Residue replacements in a nanobody against a PepSY domain-containing protein

The target is a PepSY domain-containing protein from Cyanophyceae.

Target sequence, possibly a single domain of the protein: MSNPSSPTSATSAPEVGTPVDRLSDFVGARAGQAENAIQERGYRFVKADNSSGDAVYSYWQEIDTQYCVVIRTAEGRYDSIIYNGAAGNCQP

Starting nanobody, numbered sequentially along the chain: QVQLQESGGGLVQAGGSLRLSCAASGNTEYLFIMGWYRQAPGKEREFVAAISIDGNTGYADSVKGRFTISRDNAKNTVYLQMNSLKPEDTAVYYCASGFGEYWGQGTQVTVSS

Every structure and binding outcome here comes from prediction, and none has been measured.

The first trial makes the replacement Phe32→Thr in CDR1, and predicted binding is about the same. The binder's phenylalanine lies against target Glu35, Asn36, Gln39 and Trp60, while the smaller threonine reaches only Glu35 and Asn36. A hydrogen bond from binder Glu44 to the backbone of target Gly53 also disappears. The ring seems dispensable, but nothing is gained, so the starting nanobody remains the reference, the best design so far on which each trial builds.

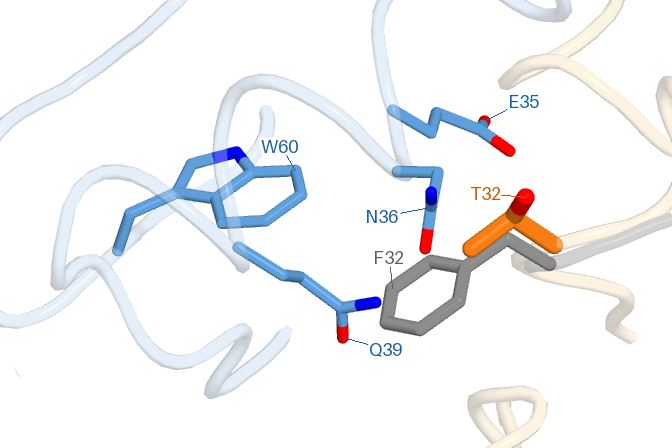
Phe32→Thr, with the old side chain in gray, the new one in orange and target Glu35, Asn36, Gln39 and Trp60 in blue. Throughout, dashed lines are the polar contacts of just the one model drawn; the text follows the consensus of the predictions, so the two can differ.

Trial 2 combines Phe32→Ser with Gly100→Phe in CDR3, and computed binding goes down sharply. No reliable binding arrangement emerges. The binder's glycine only grazes target Gly76, and a ring may not fit there, though the effect of the serine cannot be separated out.

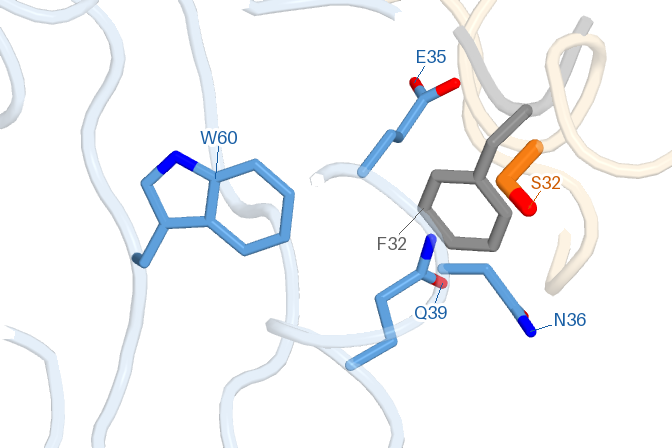
Phe32→Ser beside target Glu35, Asn36, Gln39 and Trp60.

Ser52→Met in CDR2 gives a poorer predicted binder in trial 3. The serine has no consistent contact with the target in the reference, and the variant's placement is uncertain, so the contacts do not explain the loss.

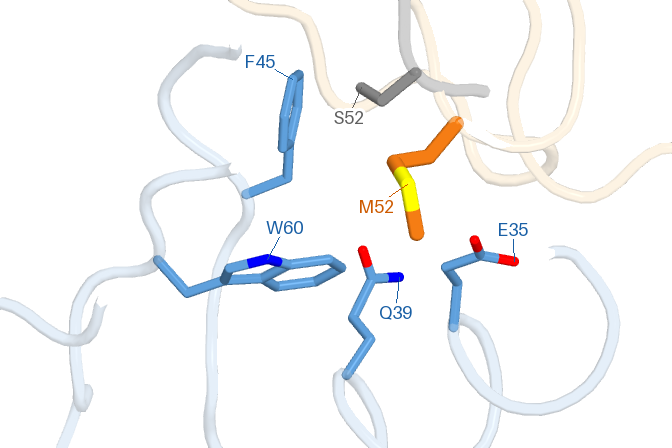
Ser52→Met with target Glu35, Gln39, Phe45 and Trp60.

In trial 4, Asn56→Tyr in CDR2 leaves computed binding essentially level. The asparagine brushes target Arg44 and Phe45, whereas the tyrosine rests against Arg44. Aromatic rings often pair well with arginine, but this added contact brings no clear benefit and is not kept.

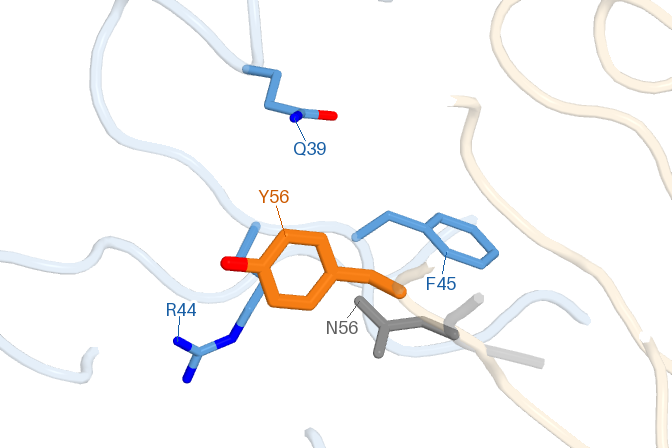
Asn56→Tyr near target Gln39, Arg44 and Phe45.

Trial 5 pairs Glu29→Tyr in CDR1 with Asn56→Trp, and the variant underperforms in silico. Both original residues are peripheral, with binder Glu29 just reaching target Gly32. The new complex is too uncertain to show which ring is at fault.

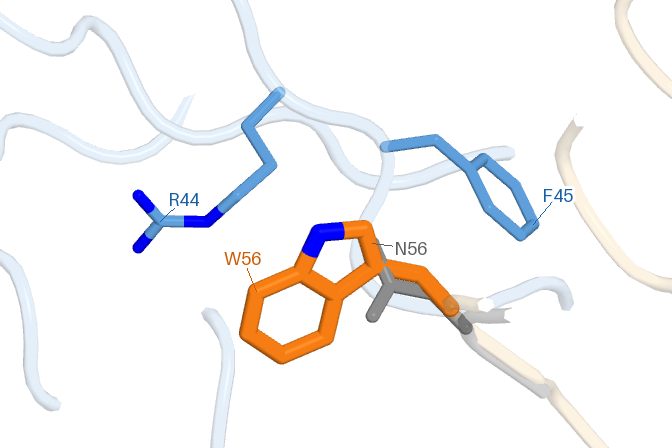
Asn56→Trp next to target Arg44 and Phe45.

With Phe99→Glu in CDR3, predicted binding is much weaker in trial 6. The binder's ring nestles among target Phe45, Ala48, Val56, Ser58 and Thr73, a largely nonpolar patch. The variant finds no convincing fit, probably because burying a carboxylate there strips away its water without supplying a countercharge.

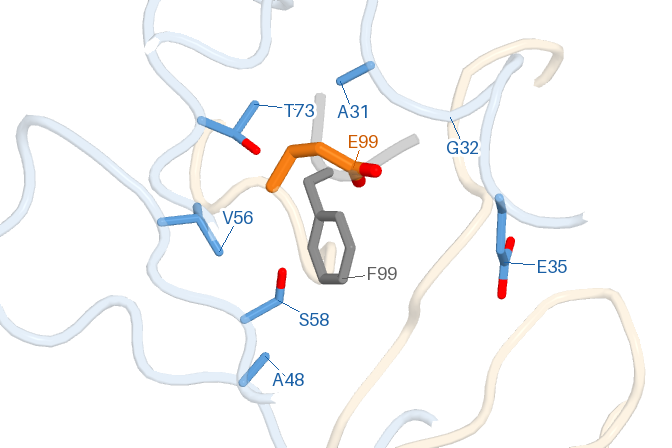
Phe99→Glu among target Ala31, Gly32, Glu35, Ala48, Val56, Ser58 and Thr73.

Trial 7, Tyr30→Thr in CDR1 with Asp54→Thr in CDR2, is predicted to impair binding. Binder Tyr30 covers target Gly32 and Gln33 and hydrogen-bonds to the latter, while binder Asp54 hardly meets target Gln39. Threonine may be too short to stand in for the tyrosine, but the new contacts are unresolved and either replacement could be responsible.

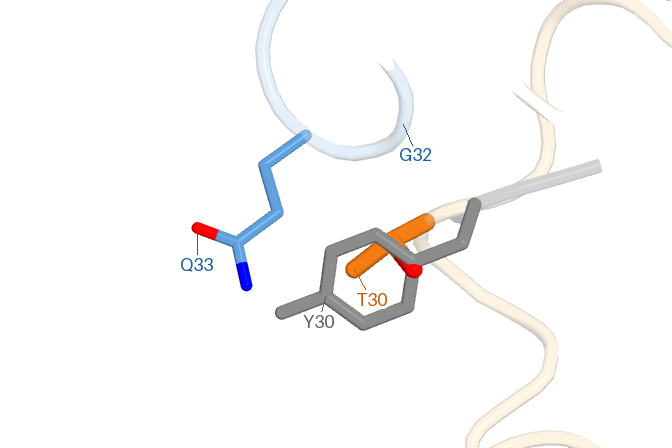
Tyr30→Thr beside target Gly32 and Gln33.

Ile33→Glu in CDR1 makes a far poorer predicted binder in trial 8, with no dependable docking. The isoleucine sits against target Glu35, Phe45 and Trp60, and its backbone hydrogen-bonds to Glu35. Glutamate would put a negative charge beside aromatic rings and another acid, a likely reason for the loss.

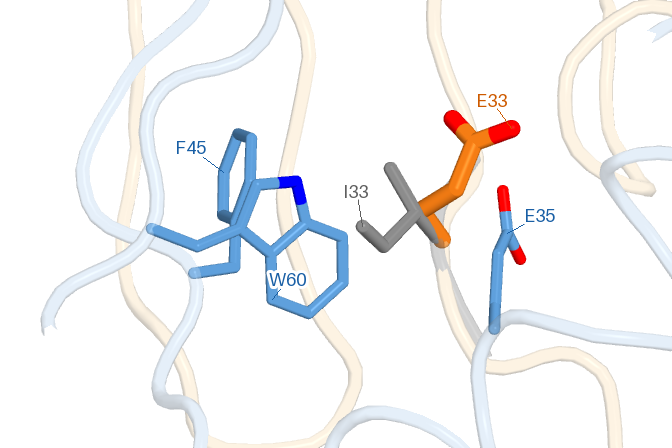
Ile33→Glu overlaid on the reference pose, with target Glu35, Phe45 and Trp60.

Trial 9 makes Asp54→Met alone, and computed binding goes down steeply. The binder's aspartate has only a glancing contact with target Gln39, and the variant cannot be placed reliably. The contacts do not account for so large an effect, a reminder that a lightly engaged residue is not necessarily free to change.

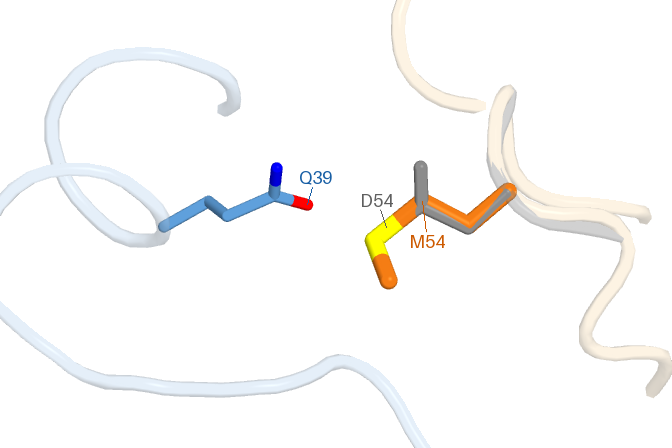
Asp54→Met overlaid on the reference pose, with target Gln39.

In trial 10, Tyr59→Lys in CDR2 and Gly98→Leu in CDR3 together weaken predicted binding. Binder Tyr59 has no stable target contact, while Gly98 lies just within reach of target Ala31, Gly32, Glu35 and Thr73. Leucine might crowd that space, although the uncertain complex leaves the cause open.

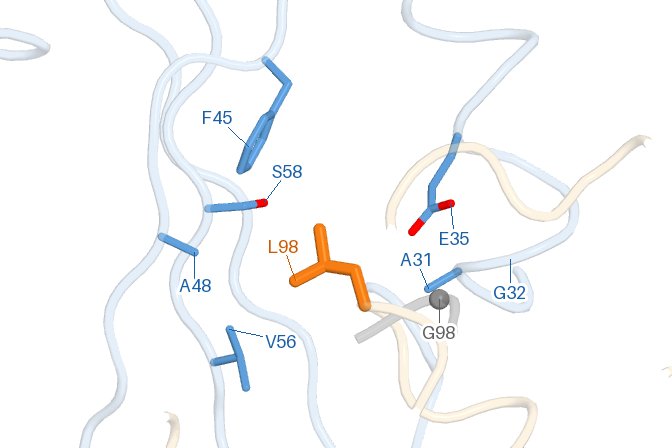
Gly98→Leu overlaid on the reference pose, with target Ala31, Gly32, Glu35, Phe45, Ala48, Val56 and Ser58.

Trial 11 joins Gly98→Val to Phe99→Tyr and underperforms badly in silico, yielding no trustworthy arrangement. Valine adds a branched side chain where there was none, and tyrosine brings a hydroxyl to the patch around target Phe45 and Val56. Either could disturb how CDR3 sits.

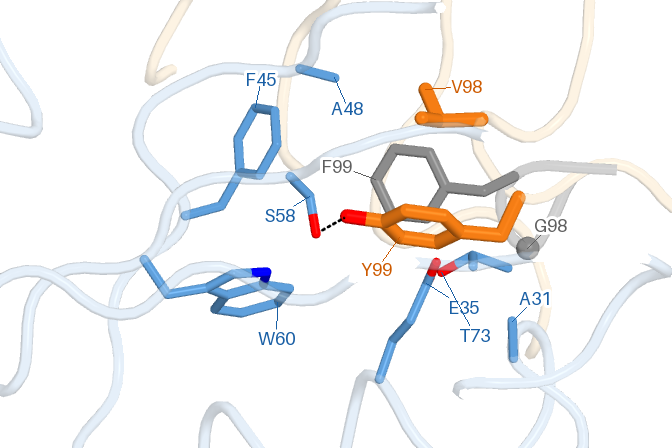
Phe99→Tyr and Gly98→Val with target Ala31, Glu35, Phe45, Ala48, Ser58, Trp60 and Thr73.

Trial 12 joins Gly58→Ser in CDR2 to Phe99→Met, and predicted binding is stronger. Where the glycine only skims target Lys47, the serine presses against it and hydrogen-bonds to the backbone of target Ala48. Methionine, flexible and nonpolar, keeps the ring's contacts with target Phe45, Ala48, Val56, Ser58 and Thr73. Either change could supply the gain, and both enter the new reference.

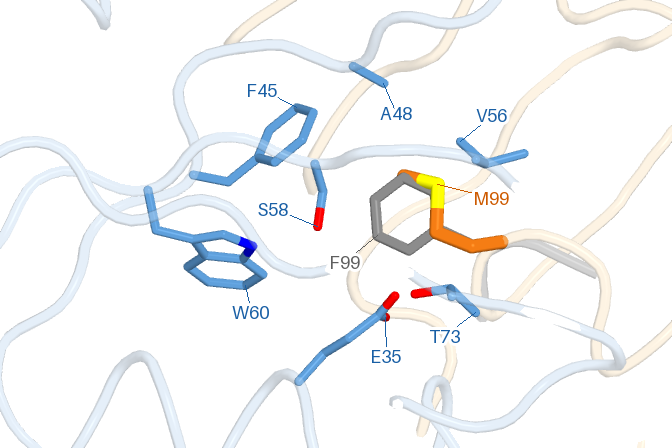
Phe99→Met among target Glu35, Phe45, Ala48, Val56, Ser58, Trp60 and Thr73.

Gly98→Arg, in trial 13, is predicted to impair binding severely. Nearby target Glu35 might look like a partner for arginine, yet the variant has no well-defined position on the target. This single replacement suggests that the site needs glycine's small size or its backbone freedom.

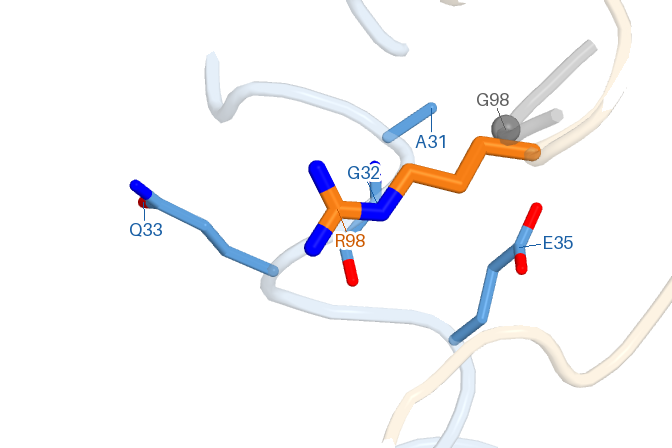
Gly98→Arg near target Ala31, Gly32, Gln33 and Glu35.

Trial 14 repeats Ile33→Glu on the updated reference, and predicted binding is again far weaker, with no credible complex. The changes at binder positions 58 and 99 evidently do not offset exchanging a nonpolar side chain for an acid beside target Glu35, Phe45 and Trp60.

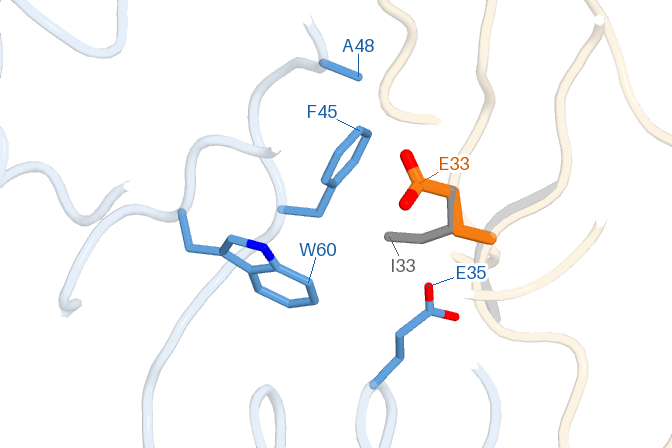
Ile33→Glu overlaid on the reference pose, with target Glu35, Phe45, Ala48 and Trp60.

With Gly100→Thr in trial 15, computed binding goes up. The glycine's faint contact with target Gly76 gives way to hydrogen bonds with that residue's backbone, from both the threonine's backbone and its side chain. Threonine also settles against target Val56, a contact that binder Met99 loses. Having both a hydroxyl and a methyl group plausibly suits this mixed surface, and Thr100 joins the reference.

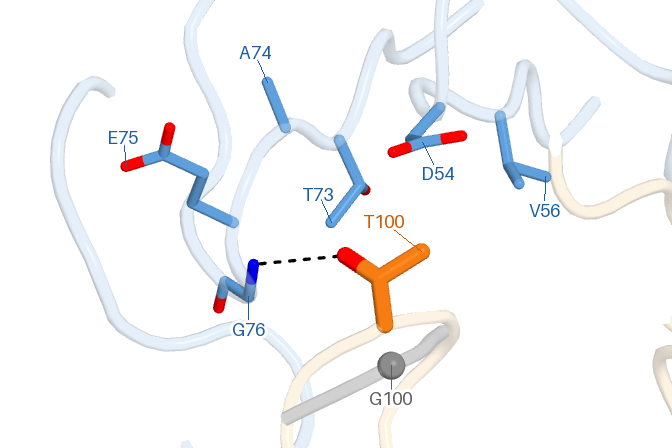
Gly100→Thr with target Asp54, Val56, Thr73, Ala74, Glu75 and Gly76.

Trial 16 combines Gly98→Lys and Glu101→Gln in CDR3, producing a much poorer predicted binder. Binder Glu101 forms a salt bridge with target Arg30, touches target Gly76 and hydrogen-bonds to the backbone of target Gly32. Glutamine gives up the charge, while lysine fills a site that did not tolerate arginine. Both may contribute, but the variant's contacts cannot be assigned.

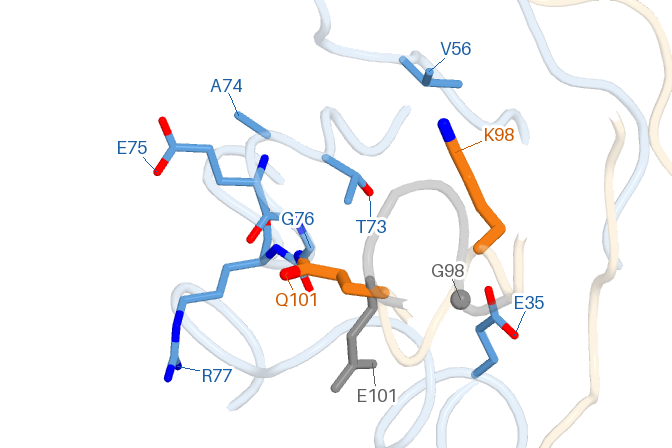
Glu101→Gln and Gly98→Lys overlaid on the reference pose, with target Glu35, Val56, Thr73, Ala74, Glu75, Gly76 and Arg77.

In trial 17, Glu101→Asp outperforms the reference in silico and is kept. Aspartate preserves the glutamate's contacts, including the salt bridge to target Arg30. It also fits against target Gly32 and adds a hydrogen bond to the backbone of target Ala31. Next door, binder Tyr102 gains hydrogen bonds to target Arg30 and Gln33. The shorter acid may let this part of CDR3 sit closer to the target.

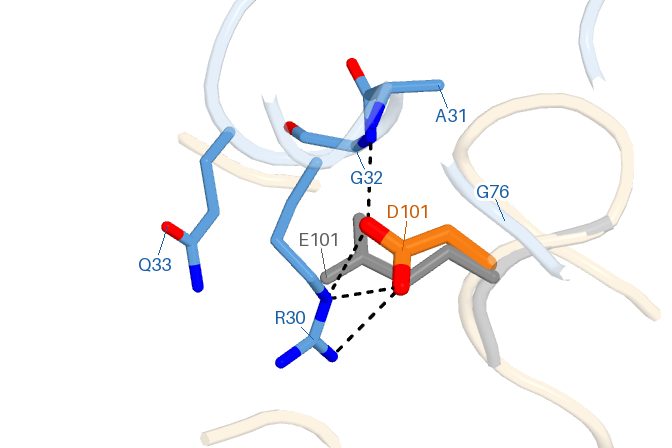
Glu101→Asp with target Arg30, Ala31, Gly32, Gln33 and Gly76.

The best design overall carries Gly58→Ser, Phe99→Met, Gly100→Thr and Glu101→Asp. Its predicted binding is far stronger than that of the starting nanobody, and its interface is modelled with confidence.

Final sequence: QVQLQESGGGLVQAGGSLRLSCAASGNTEYLFIMGWYRQAPGKEREFVAAISIDGNTSYADSVKGRFTISRDNAKNTVYLQMNSLKPEDTAVYYCASGMTDYWGQGTQVTVSS

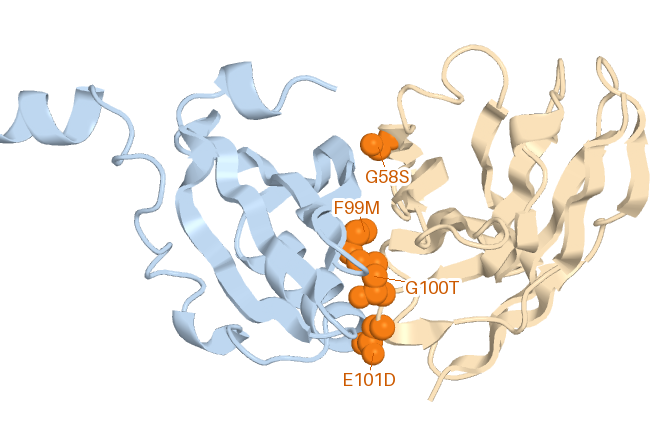
The final complex, with the target in pale blue, the binder in pale orange and the side chains that differ from the start as orange spheres.

Against this target, the predictions favor a binder with nonpolar contacts flanked by short polar side chains that reach the target's backbone. Binder Ile33 suits target Phe45 and Trp60, and position 99 suits a hydrophobic residue such as methionine, which ends up against target Ser58 and Thr73. Threonine is favored at binder position 100 for target Val56 and Gly76, and aspartate at 101 for target Arg30 and the adjoining backbone. Serine at binder position 58 bonds to the backbone of target Ala48, though its benefit is seen only together with Met99. Binder Tyr30, Phe32 and Tyr102 engage the target's helix, while framework Tyr37 and Phe47 add packing and framework Arg45 forms a salt bridge with target Asp54.

The predictions disfavor glutamate at binder positions 33 and 99, and methionine at 52 and 54. They also favor keeping binder Gly98, since every variant that replaces it has weaker computed binding, although only arginine is tried alone.